# Antibody mutations against a Testudinoidea immunoglobulin V-set domain-containing protein

Target (residues cited without a prefix): MAQSQPQEWGLAMGRAMELSGILGGSVTFPLEIPAAEQFEIAAWTVNTNSLVTVTPGKPPNVVLIDKKNYHGRLRILDESYSLQITHLRMEDTGQYRADVNTDKGSVTKRFTLRVYSKSALTQQGALLYPMSPFCTSL

Starting Fv (heavy chain H:, light chain L:, each numbered sequentially): VH: QVQLVESGGGLVKPGGSLRLSCVSSGFKFRTYHMSWVRQAPGGGLEWVANILYNGNQVYYVDSVKGRFTSSRDNTKNSLFLQLNSLRAEDTGIYYCTRINNGLDNWGQGTLVTVSS VL: DVVLTQSPLSLPVILGQPASISCRSSQSLQDGYGNNYLNWFQQRPGQSPRRLIYKASNRDSGVPERFSGSGSGTDFTLEISRVEAEDVGIYYCMQDLDNLYTFGQGTKVEIK

Predicted complex (target, then binder):
Amino acid sequence: MAQSQPQEWGLAMGRAMELSGILGGSVTFPLEIPAAEQFEIAAWTVNTNSLVTVTPGKPPNVVLIDKKNYHGRLRILDESYSLQITHLRMEDTGQYRADVNTDKGSVTKRFTLRVYSKSALTQQGALLYPMSPFCTSL
Amino acid sequence: QVQLVESGGGLVKPGGSLRLSCVSSGFKFRTYHMSWVRQAPGGGLEWVANILYNGNQVYYVDSVKGRFTSSRDNTKNSLFLQLNSLRAEDTGIYYCTRINNGLDNWGQGTLVTVSS
Amino acid sequence: DVVLTQSPLSLPVILGQPASISCRSSQSLQDGYGNNYLNWFQQRPGQSPRRLIYKASNRDSGVPERFSGSGSGTDFTLEISRVEAEDVGIYYCMQDLDNLYTFGQGTKVEIK
Repeated sequence: MAQSQPQEWGLAMGRAMELSGILGGSVTFPLEIPAAEQFEIAAWTVNTNSLVTVTPGKPPNVVLIDKKNYHGRLRILDESYSLQITHLRMEDTGQYRADVNTDKGSVTKRFTLRVYSKSALTQQGALLYPMSPFCTSL
Repeated sequence: QVQLVESGGGLVKPGGSLRLSCVSSGFKFRTYHMSWVRQAPGGGLEWVANILYNGNQVYYVDSVKGRFTSSRDNTKNSLFLQLNSLRAEDTGIYYCTRINNGLDNWGQGTLVTVSS
Repeated sequence: DVVLTQSPLSLPVILGQPASISCRSSQSLQDGYGNNYLNWFQQRPGQSPRRLIYKASNRDSGVPERFSGSGSGTDFTLEISRVEAEDVGIYYCMQDLDNLYTFGQGTKVEIK
């Protein structure tokens, strides 16, 4: 679902959910489909590139669009159809979008993911002093 | 039961245009990516185009880029292929197909003949 | 571009005997999850193609058990354990690793 200015058609900027991830960790993009609605399909996009589409199933039916940049690191959660990225990389930072269709209509959900290193300070933390109280990059 | 019915083929001169249609039934068309595949007379299968479920992205074989345009109308369960600047080598049967872990359902095809 | 090469291109068979068709890809068809994006289709005379196998080894619904697919990476095989008269036609492999699909040249299967 997109929110627009009163005079403009087409694109509206909805509020994005802010997500943070740690390099090498995992992050989940919650889809949060209302229980009263019958899930039909979700399309996941990062920046301008299509990633995957997902339809109902046990396990969910997944069609990978982008097979190069996320080689083996995308997972769709069985119960919620939420997207999970594992083994996070710095280049996974970006604007993510889920276009969701149900029997009740369509909604767009937006996410901003920022991936941080655990910090140079965490590696230096074996040196027993913080530079700023647990400073993290990005 | 899944059904795909192509139409719009015919005889056209080189440089001409045709618009192919595919009407679907028996499944939620709006949730499936779709594909076009063609077959020259006496020849093999050639993939032509893939269009995402929402129509927002279309992929084409190089030989038709800039000449063919695929589109869809999910409210009418319909898939389209606009064929422009047709050449003799575009002659063949054009199949509408459903993408579901590959091409799981095929229409009967519609014949396009490009001849002087 | 991904090139699929089938062999043989013409396959005379004897009823009740096994038959085997090879498909070789110029690039690996395996993704980071272990899936192999190779499909097999049958086209009987005068009919539209019909899917037999997807993801290298999964038999489609309603396809007889005598059809099986195997292989990974670049080398794939379709086997018919006991050829029947209705198996006459042309068999195609197809890759769907990305959104730029390609077909093999086809293998014509006919009864000796």

All structures and binding effects were predicted in silico, not measured.

## Serine in place of H:His33 and L:Tyr33, tyrosine in place of L:Gly32

The predicted effect on binding was severely detrimental. In CDR-H1, H:His33 had hydrogen-bonded to Thr53. In CDR-L1, L:Tyr33 had rested against Leu64, Gly72 and Leu74, while L:Gly32 only grazed the target. The variant could not be placed reliably, but serine was probably too small to replace those rings.

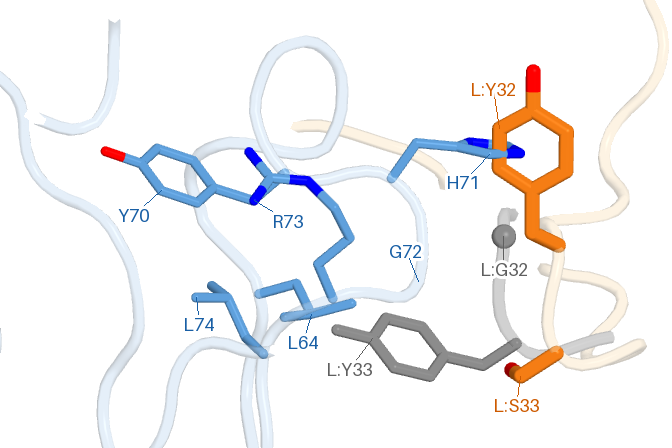
L:Tyr32 and L:Ser33 overlaid on the parent's pose near Leu64, Gly72 and Leu74, with old side chains gray, new ones orange and target residues blue. Each close-up shows one of several predicted models, with close polar atoms joined by dashes; a bond that most other predictions lack is treated as absent in the text.

## Valine in place of H:Thr31, phenylalanine in place of H:Tyr53, tyrosine in place of H:Gln57

These mutations presumably made the binder far inferior to the parent. H:Thr31 had contacted Glu40 and Ile41. In CDR-H2, H:Tyr53 had covered Ile41, Ala43 and Thr53, and H:Gln57 had hydrogen-bonded to Ser50. Each lost a polar group, but without a trustworthy pose the cause remained unclear.

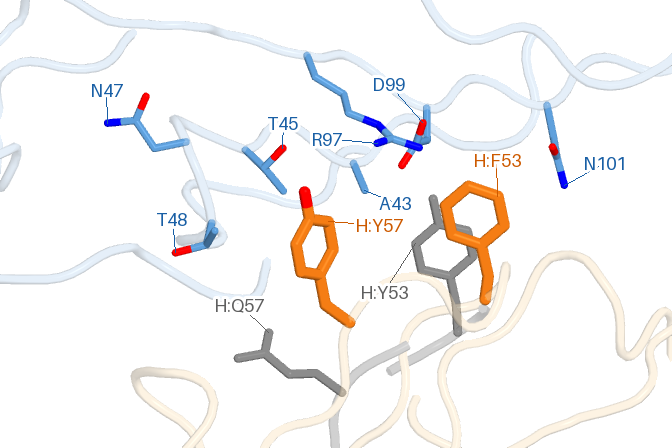
H:Phe53 and H:Tyr57 near Ala43, Thr48 and Asp99.

## Methionine in place of H:His33, glycine in place of L:Asp31, phenylalanine in place of L:Leu97

Grafting these onto the parent improved its predicted grip, and they were carried forward. The pose shifted, and H:Met33 contacted Ile65 instead of Thr53 and Val63. L:Gly31 remained peripheral. In CDR-L3, L:Phe97 gave up leucine's backbone hydrogen bond to Lys67 but lay against both Lys67 and Lys68, while L:Asp96 gained a salt bridge to Lys67. Aromatic rings suit lysine's long hydrocarbon stem, though no mutation was tested alone.

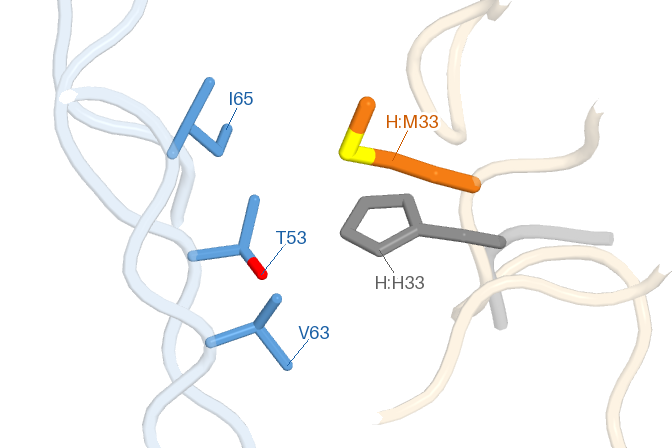
H:Met33 beside Thr53, Val63 and Ile65.

## Tyrosine in place of H:Arg30, glycine in place of H:Thr31, aspartate in place of H:Asn56

What this set produced was weaker predicted binding. H:Tyr30 reached Ile41 and Asn101 of the target, apparently poor compensation for arginine's salt bridge to Glu40. H:Gly31 only brushed Ile41, and H:56 made no lasting contact either way. The pose moved, and H:Gln57 lost its bond to Ser50.

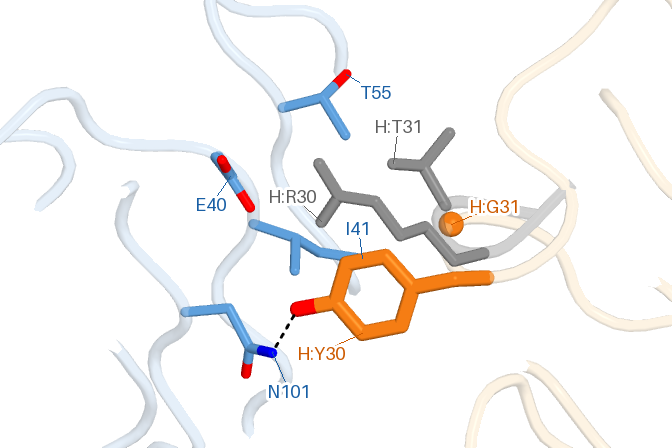
H:Tyr30 and H:Gly31 near Glu40, Ile41 and Asn101.

## Glutamine in place of H:Arg30, glycine in place of H:Asn56, serine in place of L:Asp96

The computed effect on binding was strongly detrimental. Neither H:Gln30 nor H:Gly56 engaged the target, and L:Ser96 kept only the backbone hydrogen bond to Lys67. The salt bridges to Glu40 and Lys67 were both gone, suggesting that neutral polar groups could not stand in for the charges.

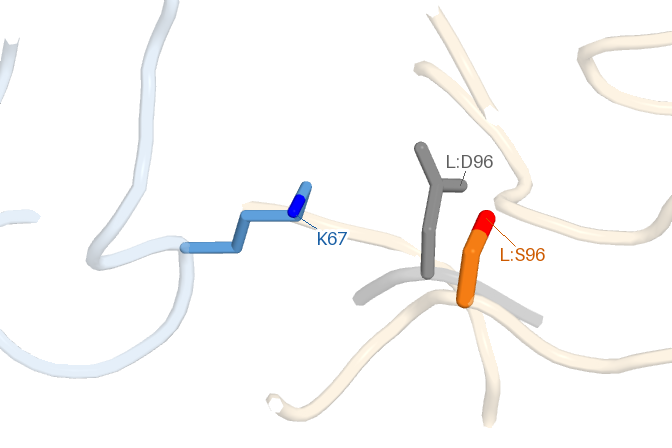
L:Ser96 beside Lys67.

## Glutamate in place of L:Tyr37, valine in place of L:Phe97

This pair was predicted to make the binder inferior to the parent. L:Glu37 added a salt bridge to Lys67. L:Val97 kept contact with Lys68 but exchanged packing on Lys67 for a backbone hydrogen bond. The pose shifted, rearranging CDR-H2 contacts. Two rings may have served Lys67 better than another charge.

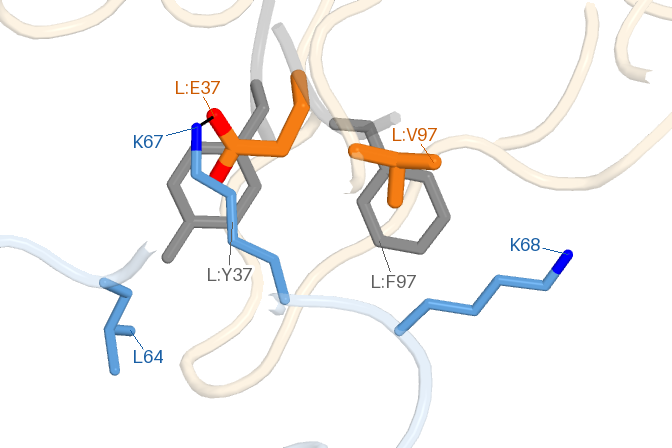
L:Glu37 and L:Val97 near Lys67 and Lys68.

## Lysine in place of L:Gly32, asparagine in place of L:Asp98, glutamine in place of L:Asn99

Grafting these mutations greatly loosened the modelled grip, and no dependable pose emerged. L:Asp98 had formed a salt bridge with Lys68, whereas L:Gly32 and L:Asn99 had been marginal. Removing an acid and adding a base plausibly clashed with this lysine-bearing surface.

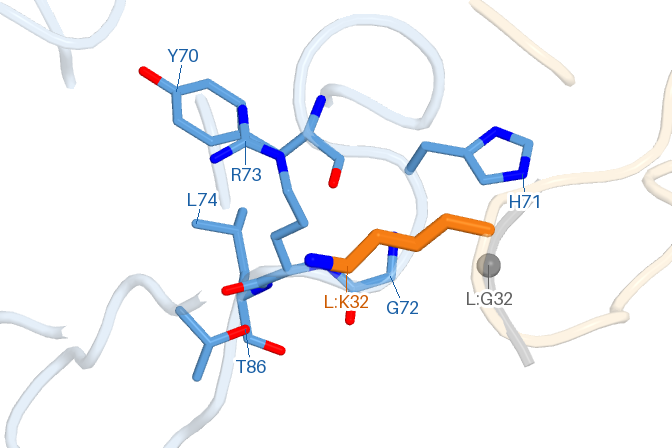
L:Lys32 overlaid on the parent's pose near His71, Gly72 and Arg73.

## Histidine in place of H:Met33, aspartate in place of H:Asn101, leucine in place of L:Gln30

What these produced was tighter predicted binding, and the variant became the parent. The restored H:His33 regained its hydrogen bond and packing with Thr53. As the pose shifted, L:Tyr33 recovered Leu64 and its bond to the Leu74 backbone, although L:Asp96 lost its salt bridge. Neither H:Asp101 in CDR-H3 nor L:Leu30 held a steady contact, so their contribution was uncertain.

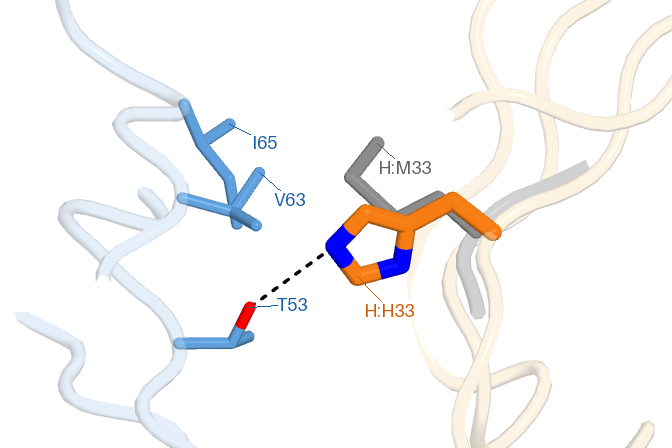
H:His33 beside Thr53, Val63 and Ile65.

## Tryptophan in place of H:Tyr53, aspartate in place of L:Gly32

The expected effect on binding was very unfavorable. H:Trp53 kept Ile41 and Ala43 but traded Thr53 for Asp99 and Asn101. L:Asp32 hydrogen-bonded to the backbones of His71 and Gly72, while L:Asp98 lost its salt bridge. The contacts did not readily explain so large a drop.

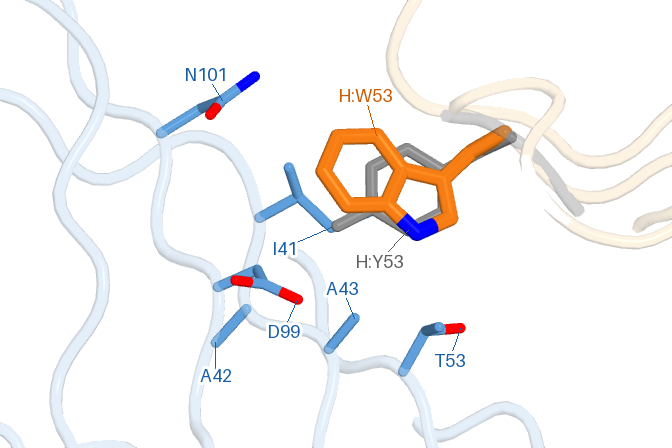
H:Trp53 among Ile41, Ala43, Thr53, Asp99 and Asn101.

## Isoleucine in place of H:Thr31, serine in place of H:Tyr53, aspartate in place of L:Phe97

This trio presumably left the binder far inferior to the parent, with no reliable pose. H:Thr31 and H:Tyr53 had shared Ile41, and L:Phe97 had spanned both lysines. Swapping two rings for small polar side chains probably cost packing on both chains.

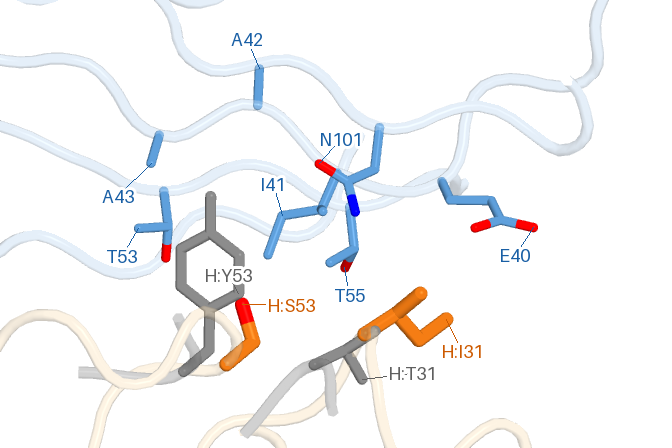
H:Ile31 and H:Ser53 near Ile41, Ala43 and Thr53.

## Phenylalanine in place of H:His33 and H:Tyr59, serine in place of H:Leu52

Grafting these sharply loosened the predicted grip. H:Phe33 touched Thr53 and Ile65 but could not supply histidine's hydrogen bond. H:Ser52 lost leucine's hydrophobic contact with Ile65, and H:59 stayed marginal. Either loss could have mattered.

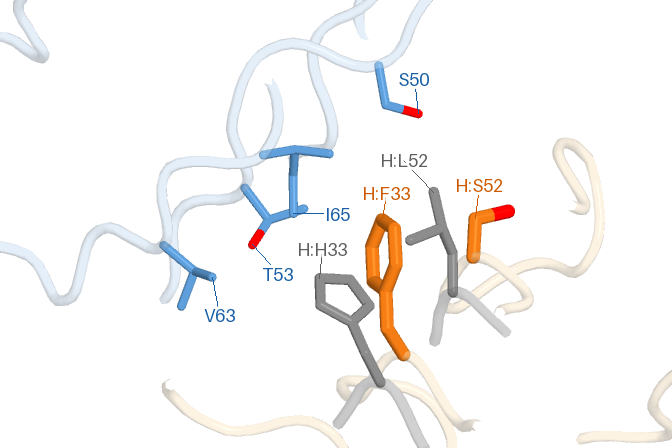
H:Phe33 and H:Ser52 near Thr53, Val63 and Ile65.

## Glutamine in place of H:His33, asparagine in place of H:Gln57

What this pair produced was essentially unaltered predicted binding, so the parent stayed. H:Gln33 left Thr53 for Ile65, which H:Leu52 released. H:Asn57 hydrogen-bonded to Ser50 and the Thr48 backbone, which glutamine had only skimmed, and H:Tyr53 and H:Tyr59 gained bonds too. These gains may have offset the losses.

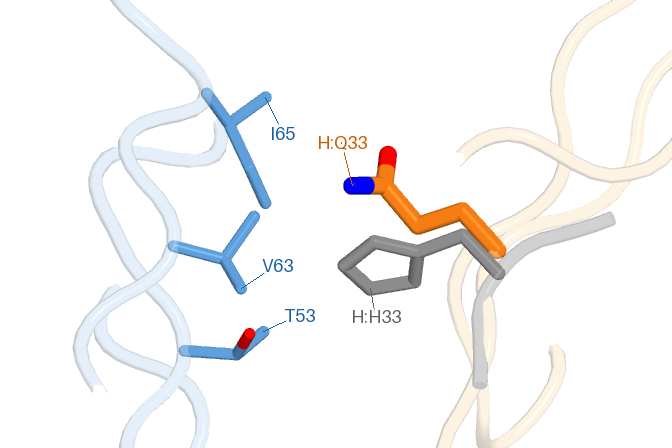
H:Gln33 beside Thr53, Val63 and Ile65.

## Threonine in place of H:Tyr59 and L:Gly32, valine in place of L:Phe97

The modelled effect on binding was highly detrimental. H:Thr59 lost tyrosine's faint contacts. L:Thr32 reached Leu64, but neighboring L:Tyr33 left Gly72, and H:Thr31 left Ile41. L:Val97 again replaced packing on Lys67 with a backbone bond, hinting that the ring was more useful.

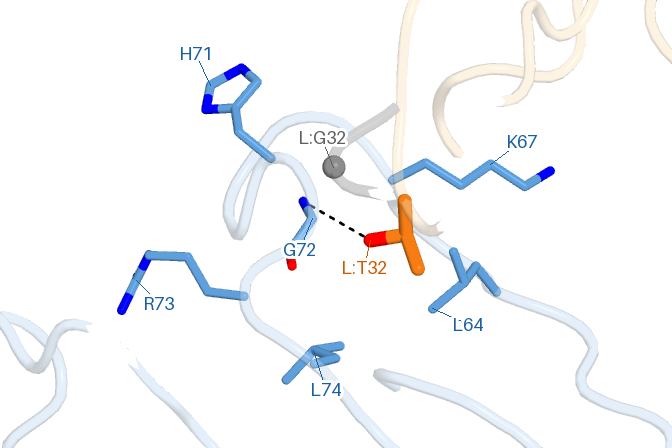
L:Thr32 near Leu64, His71 and Gly72, with the parent overlaid on the new pose.

## Valine in place of H:Tyr53, threonine in place of L:Tyr37, glutamate in place of L:Asp98

These were predicted to make the binder far inferior to the parent, and the pose became uncertain. Short branched side chains probably could not reach Ile41, Ala43 and Lys67 as the tyrosines had. Glutamate preserved the charge that had paired with Lys68, but lengthened the side chain.

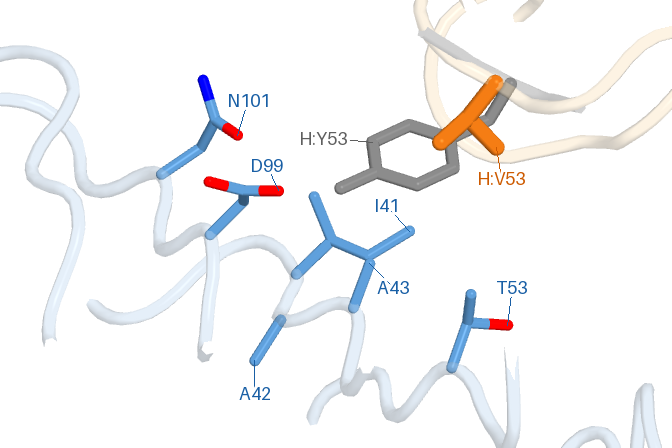
H:Val53 overlaid on the parent's pose near Ile41, Ala43 and Thr53.

## Aspartate in place of L:Gly31, tryptophan in place of L:Tyr37

Grafting this pair improved the predicted grip, and both were kept. L:Trp37 lay against Lys67 as tyrosine had, perhaps benefiting from its broader ring. The restored L:Asp31 lightly touched Leu64 and Lys67, where glycine had no steady contact, and its charge may have complemented the lysine.

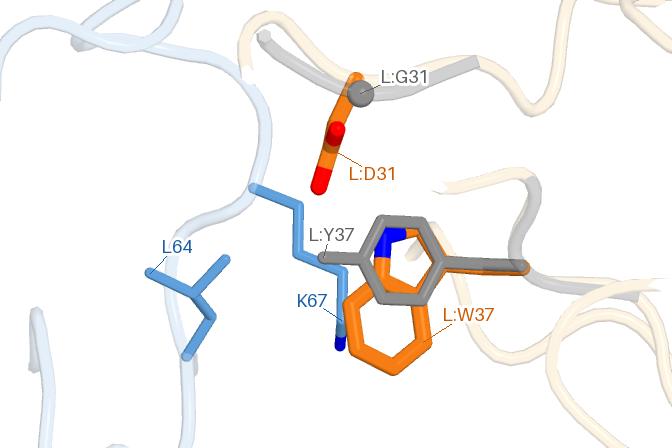
L:Trp37 and L:Asp31 near Leu64 and Lys67.

## What the predictions favored

That last variant was the best overall, with a confidently modelled interface and far better predicted binding than the start. Its net changes were H:Asp101, L:Leu30, L:Trp37 and L:Phe97.

Final sequence: VH: QVQLVESGGGLVKPGGSLRLSCVSSGFKFRTYHMSWVRQAPGGGLEWVANILYNGNQVYYVDSVKGRFTSSRDNTKNSLFLQLNSLRAEDTGIYYCTRINDGLDNWGQGTLVTVSS VL: DVVLTQSPLSLPVILGQPASISCRSSQSLLDGYGNNWLNWFQQRPGQSPRRLIYKASNRDSGVPERFSGSGSGTDFTLEISRVEAEDVGIYYCMQDFDNLYTFGQGTKVEIK

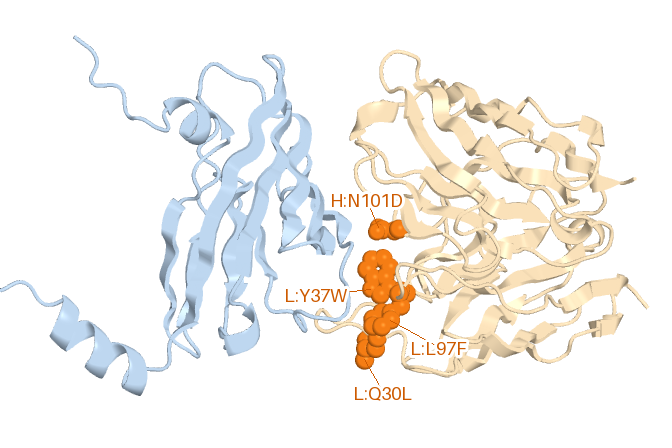
The final complex, with the target pale blue, the binder pale orange and side chains differing from the start as orange spheres.

On the light chain, the predictions favored aromatic rings at L:37 and L:97 against Lys67 and Lys68, with aspartates at L:96 and L:98, the latter pairing with Lys68. L:Tyr33 covered Leu64, Gly72 and Leu74. On the heavy chain, they favored arginine at H:30 for Glu40, threonine at H:31 for Ile41, leucine at H:52 for Ile65, and tyrosine at H:53 across Ile41, Ala43 and Thr53. Histidine at H:33 suited Thr53, though glutamine was tolerated alongside H:Asn57.

Mutations always came in groups, so individual preferences remained inferences. The predictions argued against shrinking the contacting aromatics, neutralizing the salt-bridging residues, or replacing H:Tyr53 or L:Gly32, even when the replacement made new contacts.